The starting design was an antibody Fv set against ribosome-binding factor A from Bacillota, with CDR-H3 lying across a patch of helix and strand and loops from both chains around it. All structures and outcomes here were computed rather than measured.

Target: MADKKGRINSIITRNLCDIIMKEMQDPIVKLSSINEVKVNRDHSFAHVYVAHLQTEKTEELVNFLNKNKGFIRSRLAKSVDLYKIPDLIFVADTLYDQGAKIDNIINSWKK

Starting Fv: VH: QVQLQESGPGLVKPSETLSLTCTVSGFSISSHGWSWIRQPPGKGLEWIGYISSSGDTYFHSPLKSRVTISVDTSKNQFSLKLSSVTAADTAVYYCAKGPNPLRIILGLRMLAEYWGQGTLVTVSS VL: DIQMTQSPSSLSASVGDRVTITCRASENIFDVLAWYQQKQGKAPKLLLYAAKYLADGVPSRFSGSGSGTDYTLTISSLQPEDFATYFCQHTDYDSVTFGQGTKLEIK

The predicted pose of the binder on its target:
């Protein structure tokens, strides 16, 4: 966690998990995960890769989060001390290269 | 492989502070979330609280005013302090490893994947 | 807090029997539930998470089912090593509660 970019991604990931868990009461988020946050170079936007444990519901999850991204960003801005708060783009995590498999999403939380 | 070991005094006097330490081996404590759970003899399990490596804490509401949980990353340990104990606090105390908070399925944050062996703490004069 | 009520409190069964243990939540918990096995004198061990998914290394004779407020742990053919107390847990961050436990005794 000495990498400045890695620290920012981790801060955003943790706070998004807390916001979604605590402030969004839709059942779709209950068995969902944030797998990766990629902030662009100038911090204007971030791709937030998400998945649902029941993979057939991942599209519904993505649609729900994107419908609410303005609210989520507003709460993120209040919960973190970052100079620039990126706009959020929620994306289905259907890719994991380097021998990764769909099982890796499920197993990453166990490690 | 992950191992958790509770340590601390097995006897605590009423009104004093119960203090336990969990030593983690096989994983860096800075990568996951960590819980304390207790079990009075012959009774069920009661979750006490949780701490992440970043210092985020959640506590069982009835115990919140008496509980402090902290992390010492240099020793790879996390600890429990429970103040103003009574006989009702007599229990086996477990530490437990939870999922990685950066990769967690949100409804499973407080899952206890691996448990220490437990240590009995008796509150008695 | 969400209350988790298990039934029965205890039961006796024979090797080979099919055993069911239930867990009822005081409100809908949306499959956010885990099951643990605790053998006498030992720490609990995770069996299932998200109501129906087996933890690594758990034998396939264990299964979970249910939805809403009512969840069930099933052991399809009881083995001698299954003698234990079983706990359900609501795993959501703000209402982490365990059921009171079900003691399974093998005749």
């Amino acid at each position: 966690m000495a990498d400045k970019k890695g620290r920012i991604n981790s801060i955003i990931t943790r706070n998004l998990c807390d916001i979604i868990m605590k402030e969004m009461q839709d059942p779709i988020v209950k068995l969902s995960s944030i797998n990766e946050v990629k902030v662009n170079r100038d911090h204007s936007f971030a791709h937030v890769y998400v998945a649902h444990l029941q993979t057939e519901k991942t599209e519904e999850l993505v649609n729900f989060l994107n419908k609410n991204k303005g609210f989520i960003r507003s709460r993120l801005a209040k919960s973190v001390d970052l100079y620039k708060i990126p706009d959020l783009i929620f994306v289905a995590d259907t890719l994991y290269d380097q021998g990764a498999k769909i099982d890796n999403i499920i197993n990453s939380w166990k490690k | 492989q992950v191992q958790l070991q509770e340590s601390g005094p097995g006897l605590v006097k009423p009104s004093e502070t119960l203090s336990l330490t969990c030593t983690v081996s096989g994983f860096s404590i800075s990568s996951h979330g960590w819980s304390w759970i207790r079990q009075p003899p012959g009774k069920g399990l009661e979750w006490i609280g949780y701490i992440s490596s970043s210092g985020d804490t959640y506590f069982h509401s009835p115990l919140k005013s008496r509980v402090t949980i902290s992390v010492d990353t240099s020793k790879n340990q996390f600890s429990l302090k429970l103040s103003s104990v009574t006989a009702a606090d007599t229990a086996v105390y477990y530490c437990a490893k939870g999922p990685n908070p950066l990769r967690i399925i949100l409804g499973l944050r407080m899952l206890a994947e691996y448990w220490g062996q437990g240590t009995l703490v008796t509150v008695s004069s | 807090d969400i209350q988790m009520t298990q039934s029965p409190s205890s039961l006796s069964a024979s090797v080979g029997d099919r055993v069911t243990i239930t867990c009822r939540a005081s409100e809908n918990i949306f499959d956010v539930l885990a099951w643990y096995q605790q053998k006498q004198g030992k720490a609990p061990k995770l069996l299932l998470y998200a109501a129906k998914y087996l933890a690594d290394g758990v034998p396939s004779r264990f299964s979970g089912s249910g939805s809403g407020t009512d969840y069930t742990l099933t052991i399809s053919s009881l083995q001698p090593e299954d003698f234990a107390t079983y706990f359900c847990q609501h795993t959501d961050y703000d209402s982490v509660t365990f059921g009171q436990g079900t003691k399974l005794e093998i005749k």

Numbering runs sequentially along each chain. H: and L: mark the binder's heavy and light chains, and target residues have no prefix.

In CDR-H3, H:L106 rested against C17, I20 and M21, while H:L106 and H:G107 made backbone hydrogen bonds to S32 and K30. H:R109 formed a salt bridge with D18, and L:D92 formed one with K30.

Trial 1 paired H:L102→T with L:V32→A, which was predicted to hinder binding. In CDR-H3, H:L102 had leaned on T13 and R14, whereas threonine only grazed T13 and I34. In CDR-L1, alanine lost the valine's contact with K30. Both swaps removed nonpolar surface, so either could have been responsible. The starting design remained the parent sequence.

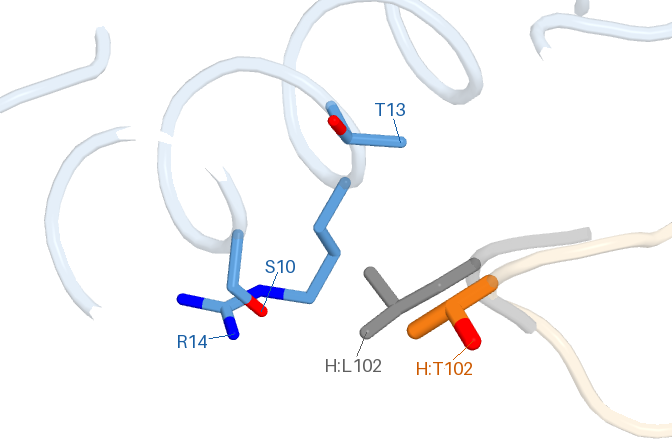
H:L102→T near T13 and R14, with the old side chain gray, the new one orange and target residues blue. Dashes in these pictures mark polar contacts in a single prediction; some don't hold up in repeat predictions, and the text doesn't count them.

With L:Y93→S put into CDR-L3 for trial 2, predicted affinity held. The tyrosine had covered M21 and K22, but serine just brushed M21 and Q25. H:Y58 also stopped packing against K22, while L:V32 picked up L31. The ring was apparently dispensable here, though the swap was not kept.

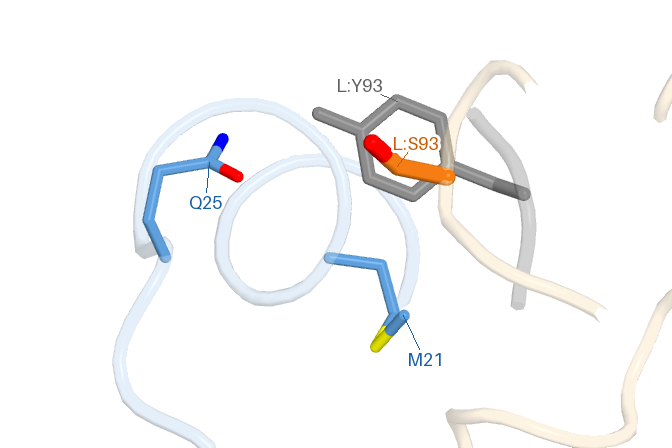
L:Y93→S beside M21 and Q25, with the old binder overlaid on the new pose.

For trial 3, the model suggested that H:K97→R with L:Y93→R left recognition about the same. Neither residue at H:97, at the base of CDR-H3, held a target contact. L:R93 lay against K22 and hydrogen-bonded to its backbone. The pose shifted, trading some contacts for others, and the parent sequence stayed.

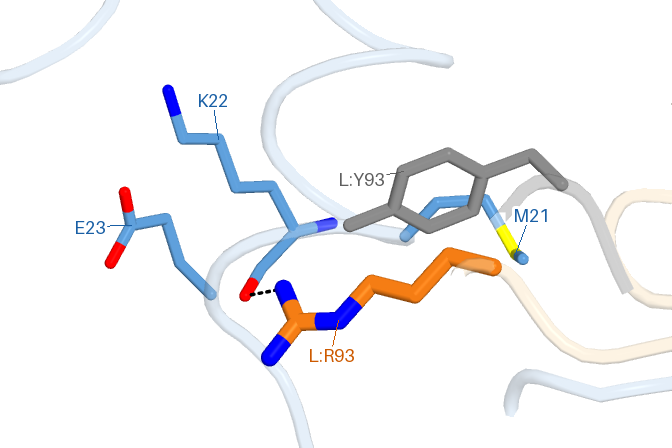
L:Y93→R with M21, K22 and E23.

Trial 4, H:L106→M, was predicted to help binding. Methionine kept the leucine's contacts with C17, I20 and M21 and the backbone bond to S32, and it also reached I34. Its longer, flexible side chain probably fitted this hydrophobic patch between helix and strand more fully. This became the parent sequence.

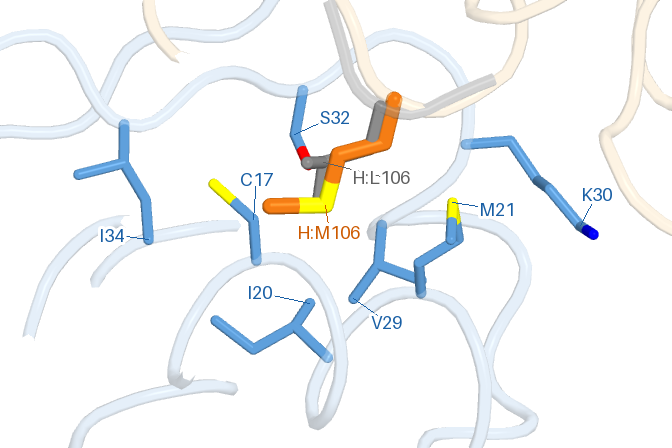
H:L106→M among C17, I20, M21, S32 and I34.

When L:Y53→W and L:Y93→F went in for trial 5, computed affinity hardly moved. Tryptophan in CDR-L2 sat against target L53 as tyrosine had, and phenylalanine kept M21 but not K22. H:Y58 lost K22 too, while H:S54 gained a hydrogen bond to D18. Exchanging these aromatics seemed tolerable, but neither swap was retained.

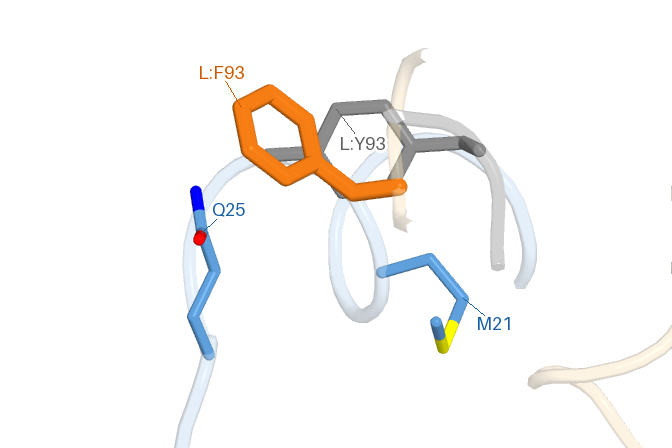
L:Y93→F near M21 and Q25, with the old binder overlaid on the new pose.

In trial 6, the model suggested that L:D92→L with L:Y93→W hindered recognition. In CDR-L3, leucine replaced the salt bridge to K30 with simple packing, and tryptophan left M21 and K22 for Q25, D26 and K30. The pose moved, and H:Y58 lost its hold on K22. The missing charge pair or the bulkier ring might explain the drop, and the pair was discarded.

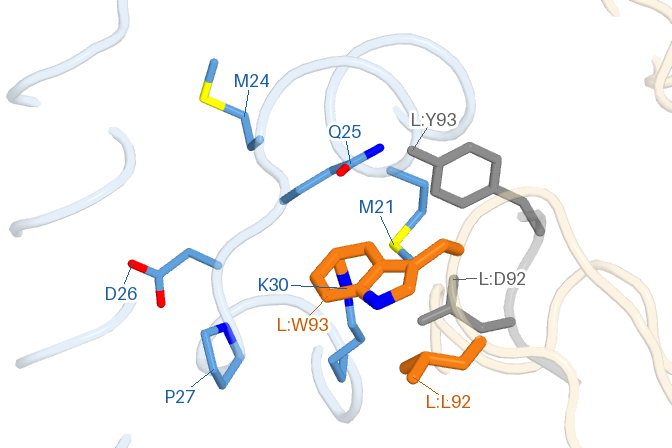
L:D92→L and L:Y93→W near M21, Q25, D26 and K30, with the old binder overlaid on the new pose.

Trial 7 tested L:Y93→L alone, which was predicted to weaken binding. Leucine made no lasting target contact in place of those with M21 and K22, the pose shifted, and L:F30 came off K30. Serine had given up much of the same packing without penalty, so that loss alone did not explain the result. The tyrosine stayed.

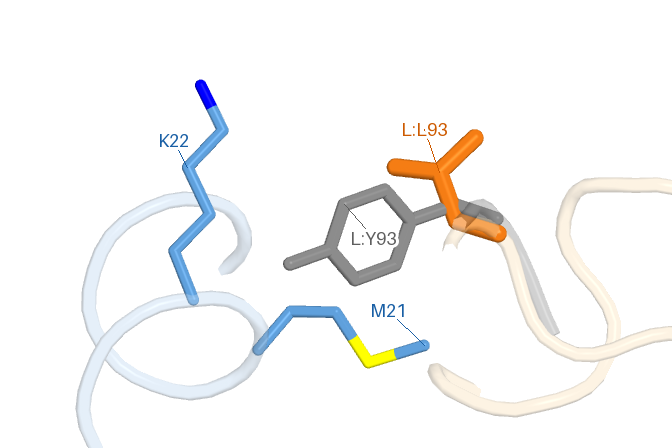
L:Y93→L with M21 and K22.

With H:L102→Y in trial 8, expected affinity held steady. Tyrosine lay against R14 just as leucine did in the parent sequence. Either side chain can offer a broad surface to an arginine, which may be why they were interchangeable. Leucine was retained.

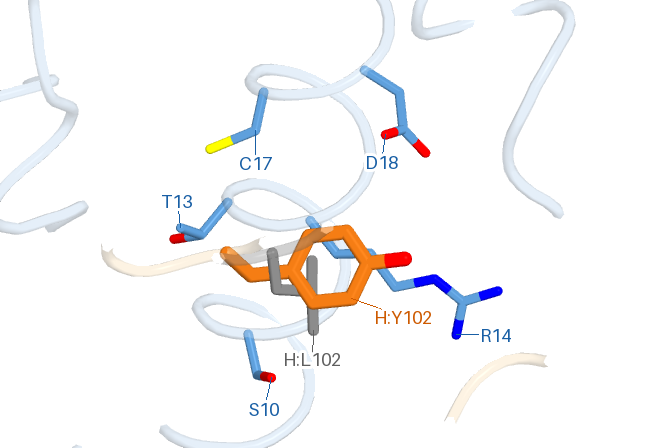
H:L102→Y alongside T13, R14, C17 and D18.

Trial 9 combined L:Y53→W with L:Y93→L, and modelled recognition suffered. Tryptophan again preserved the contact with target L53, while leucine again failed to engage M21 and K22. The pose shifted and H:L102 lost R14. Since L:Y93→L had already hurt on its own, it was the likelier cause. Neither swap was kept.

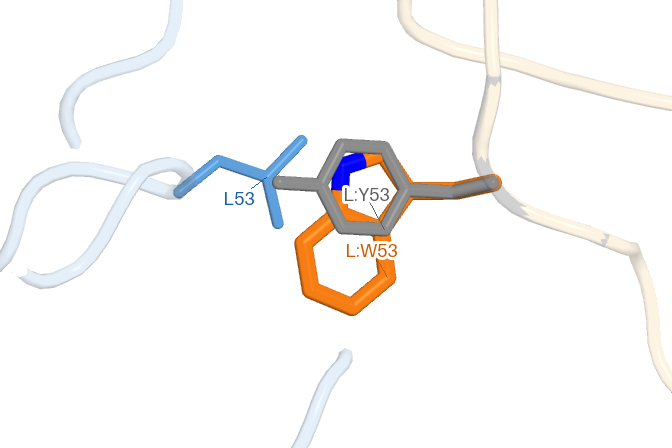
L:Y53→W against target L53, with the old binder overlaid on the new pose.

Trial 10 brought H:S54→D and L:F30→Y, together predicted to help binding. In CDR-H2, serine had only skimmed R14 in the parent sequence, whereas aspartate settled against it, placing a negative charge beside a positive one. In CDR-L1, tyrosine kept the phenylalanine's contacts with P27 and K30. The charge match was a plausible reason, but neither swap was tested alone. Both entered the parent sequence.

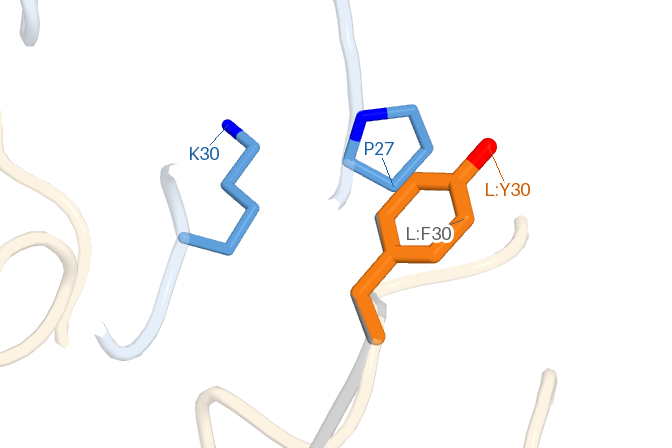
L:F30→Y by P27 and K30, with the old binder overlaid on the new pose.

When L:D56→F and L:Y93→I were introduced in trial 11, predicted affinity fell. In CDR-L2, phenylalanine reached K110, where the aspartate had no stable contact in the parent sequence. Isoleucine kept M21 but lost K22. The result echoed leucine at L:93, although the two swaps could not be separated, and both were dropped.

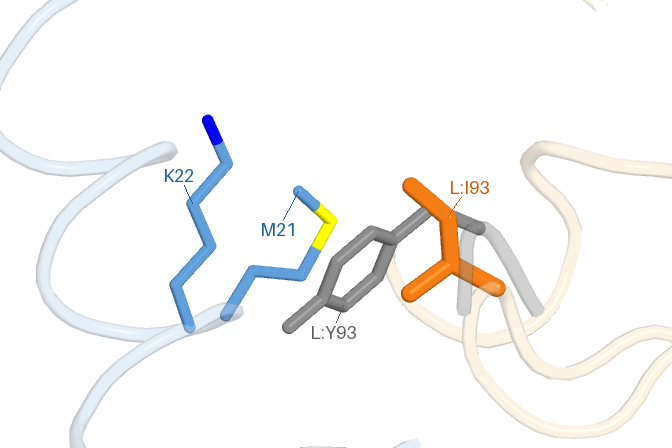
L:Y93→I near M21 and K22.

For trial 12, the model suggested that H:E113→D with L:K52→S had little effect on recognition. Aspartate at the end of CDR-H3 touched W109, which glutamate had not, and serine in CDR-L2 gave up a faint contact with Q54. Elsewhere, L:D56 paired with K110 and H:I105 lost L53. These changes may have offset one another, and the parent sequence stood.

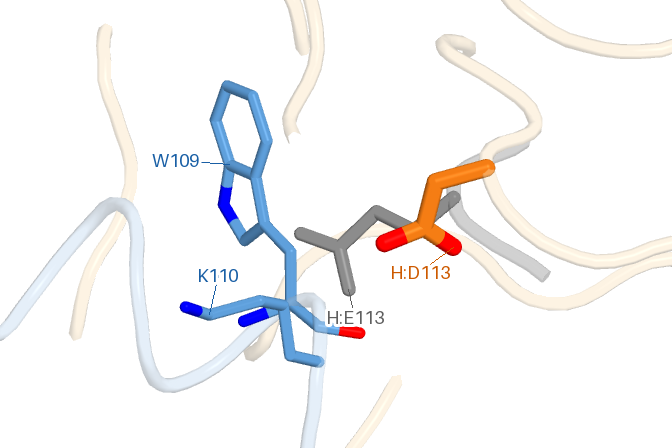
H:E113→D near W109 and K110.

Trial 13, H:D54→S with H:L102→D, was predicted to hinder binding. The restored serine hydrogen-bonded to R14, and H:D102 formed a salt bridge with it in place of leucine's packing against T13 and R14. Those new polar bonds may not have made up for losing the nonpolar cover, the aspartate at H:54, or both. The pair was set aside.

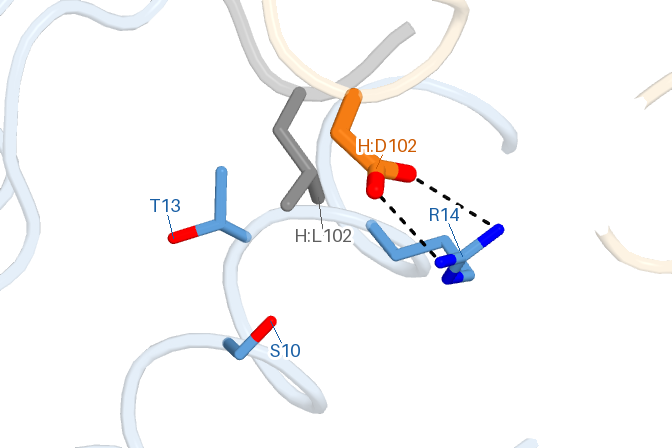
H:L102→D with S10, T13 and R14.

With H:S31→I and H:I104→G in trial 14, computed affinity rose. Neither serine nor isoleucine at H:31, in CDR-H1, held a target contact. In CDR-H3, H:I104 had only brushed S32, S33 and I34, and glycine still brushed the first two. The pose shifted and L:A50 lost L31, so the contacts did not explain the gain. Glycine may have let the loop settle more comfortably, but that is a guess. Both swaps joined the parent sequence.

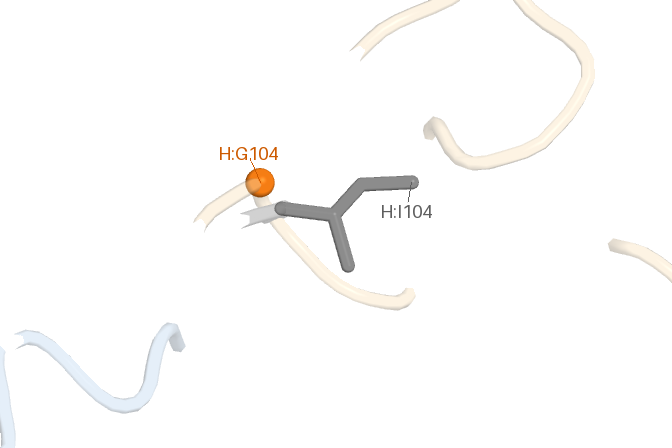
H:I104→G, with no target residue close enough to be drawn.

In trial 15, the model suggested that H:G104→N with L:Y93→Q severely hindered recognition. Asparagine added only a faint touch on W109, and glutamine scarcely reached M21 and K22, which tyrosine had covered. K22 also lost its salt bridge to H:D56 and its hydrogen bond and packing with H:Y58. Weakening that whole cluster could explain the large drop, though neither swap could be singled out. Neither was kept.

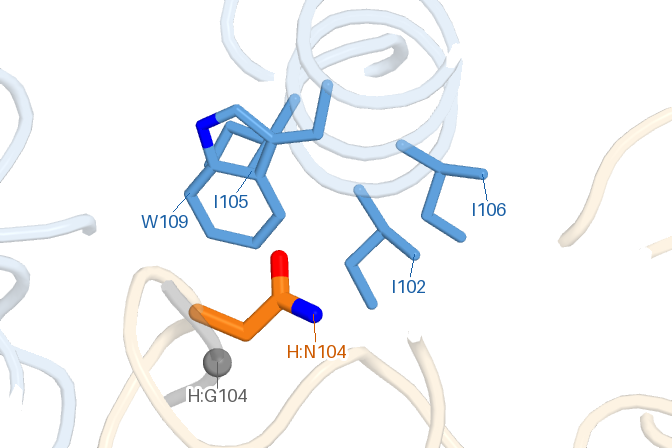
H:G104→N with target I102, I105, I106 and W109.

Trial 16, H:D56→Q with H:R109→Y, was predicted to weaken binding. In CDR-H2, glutamine replaced a like-charge approach to D18 with a hydrogen bond, but gave up the salt bridge to K22. In CDR-H3, tyrosine kept the arginine's contact with M21 but lost its salt bridge to D18. H:G107 also lost its backbone bond to K30. Two charge pairs probably outweighed the relieved repulsion, and the parent sequence was unchanged.

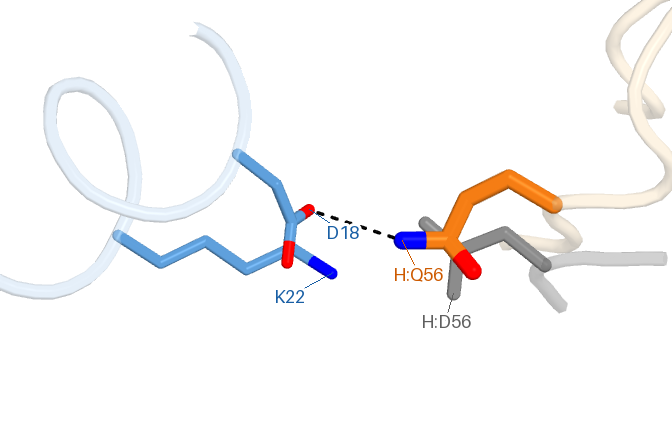
H:D56→Q between D18 and K22.

The best design was therefore the one from trial 14, carrying H:S31→I, H:S54→D, H:I104→G, H:L106→M and L:F30→Y. It was predicted to bind far better than the start, with a confidently modelled interface in which H:D54 formed a salt bridge with R14.

Final Fv: VH: QVQLQESGPGLVKPSETLSLTCTVSGFSISIHGWSWIRQPPGKGLEWIGYISSDGDTYFHSPLKSRVTISVDTSKNQFSLKLSSVTAADTAVYYCAKGPNPLRGIMGLRMLAEYWGQGTLVTVSS VL: DIQMTQSPSSLSASVGDRVTITCRASENIYDVLAWYQQKQGKAPKLLLYAAKYLADGVPSRFSGSGSGTDYTLTISSLQPEDFATYFCQHTDYDSVTFGQGTKLEIK

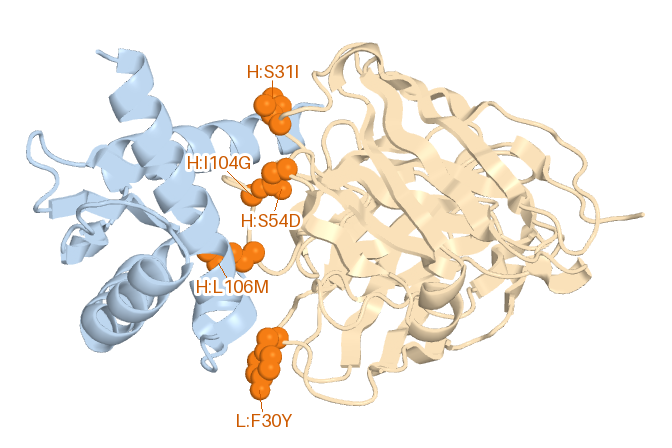
The final complex, with the target pale blue, the binder pale orange and side chains that differ from the start as orange spheres.

For this target, the predictions favored a hydrophobic CDR-H3 anchor held by backbone bonds to K30 and S32. Methionine at H:106, reaching C17, I20, M21 and I34, was the only improvement traced to a single swap. Around it, the favored design matched the target's charges: H:D54 with R14, H:R109 with D18, H:D56 with K22 and L:D92 with K30, though none was tested alone.

The predictions also favored leucine or tyrosine at H:102 against R14, and retained aromatics at L:30 against P27 and K30, L:53 against target L53 and H:58 against K22. Glycine at H:104 looked worth keeping alongside H:I31. At L:93, tyrosine was never bettered, although serine, arginine and phenylalanine were tolerated. The clearest thing to avoid was leucine at L:93. Paired swaps also argued against isoleucine, glutamine or tryptophan there, small polar residues at H:102, and giving up the salt bridges to D18, K22 and K30.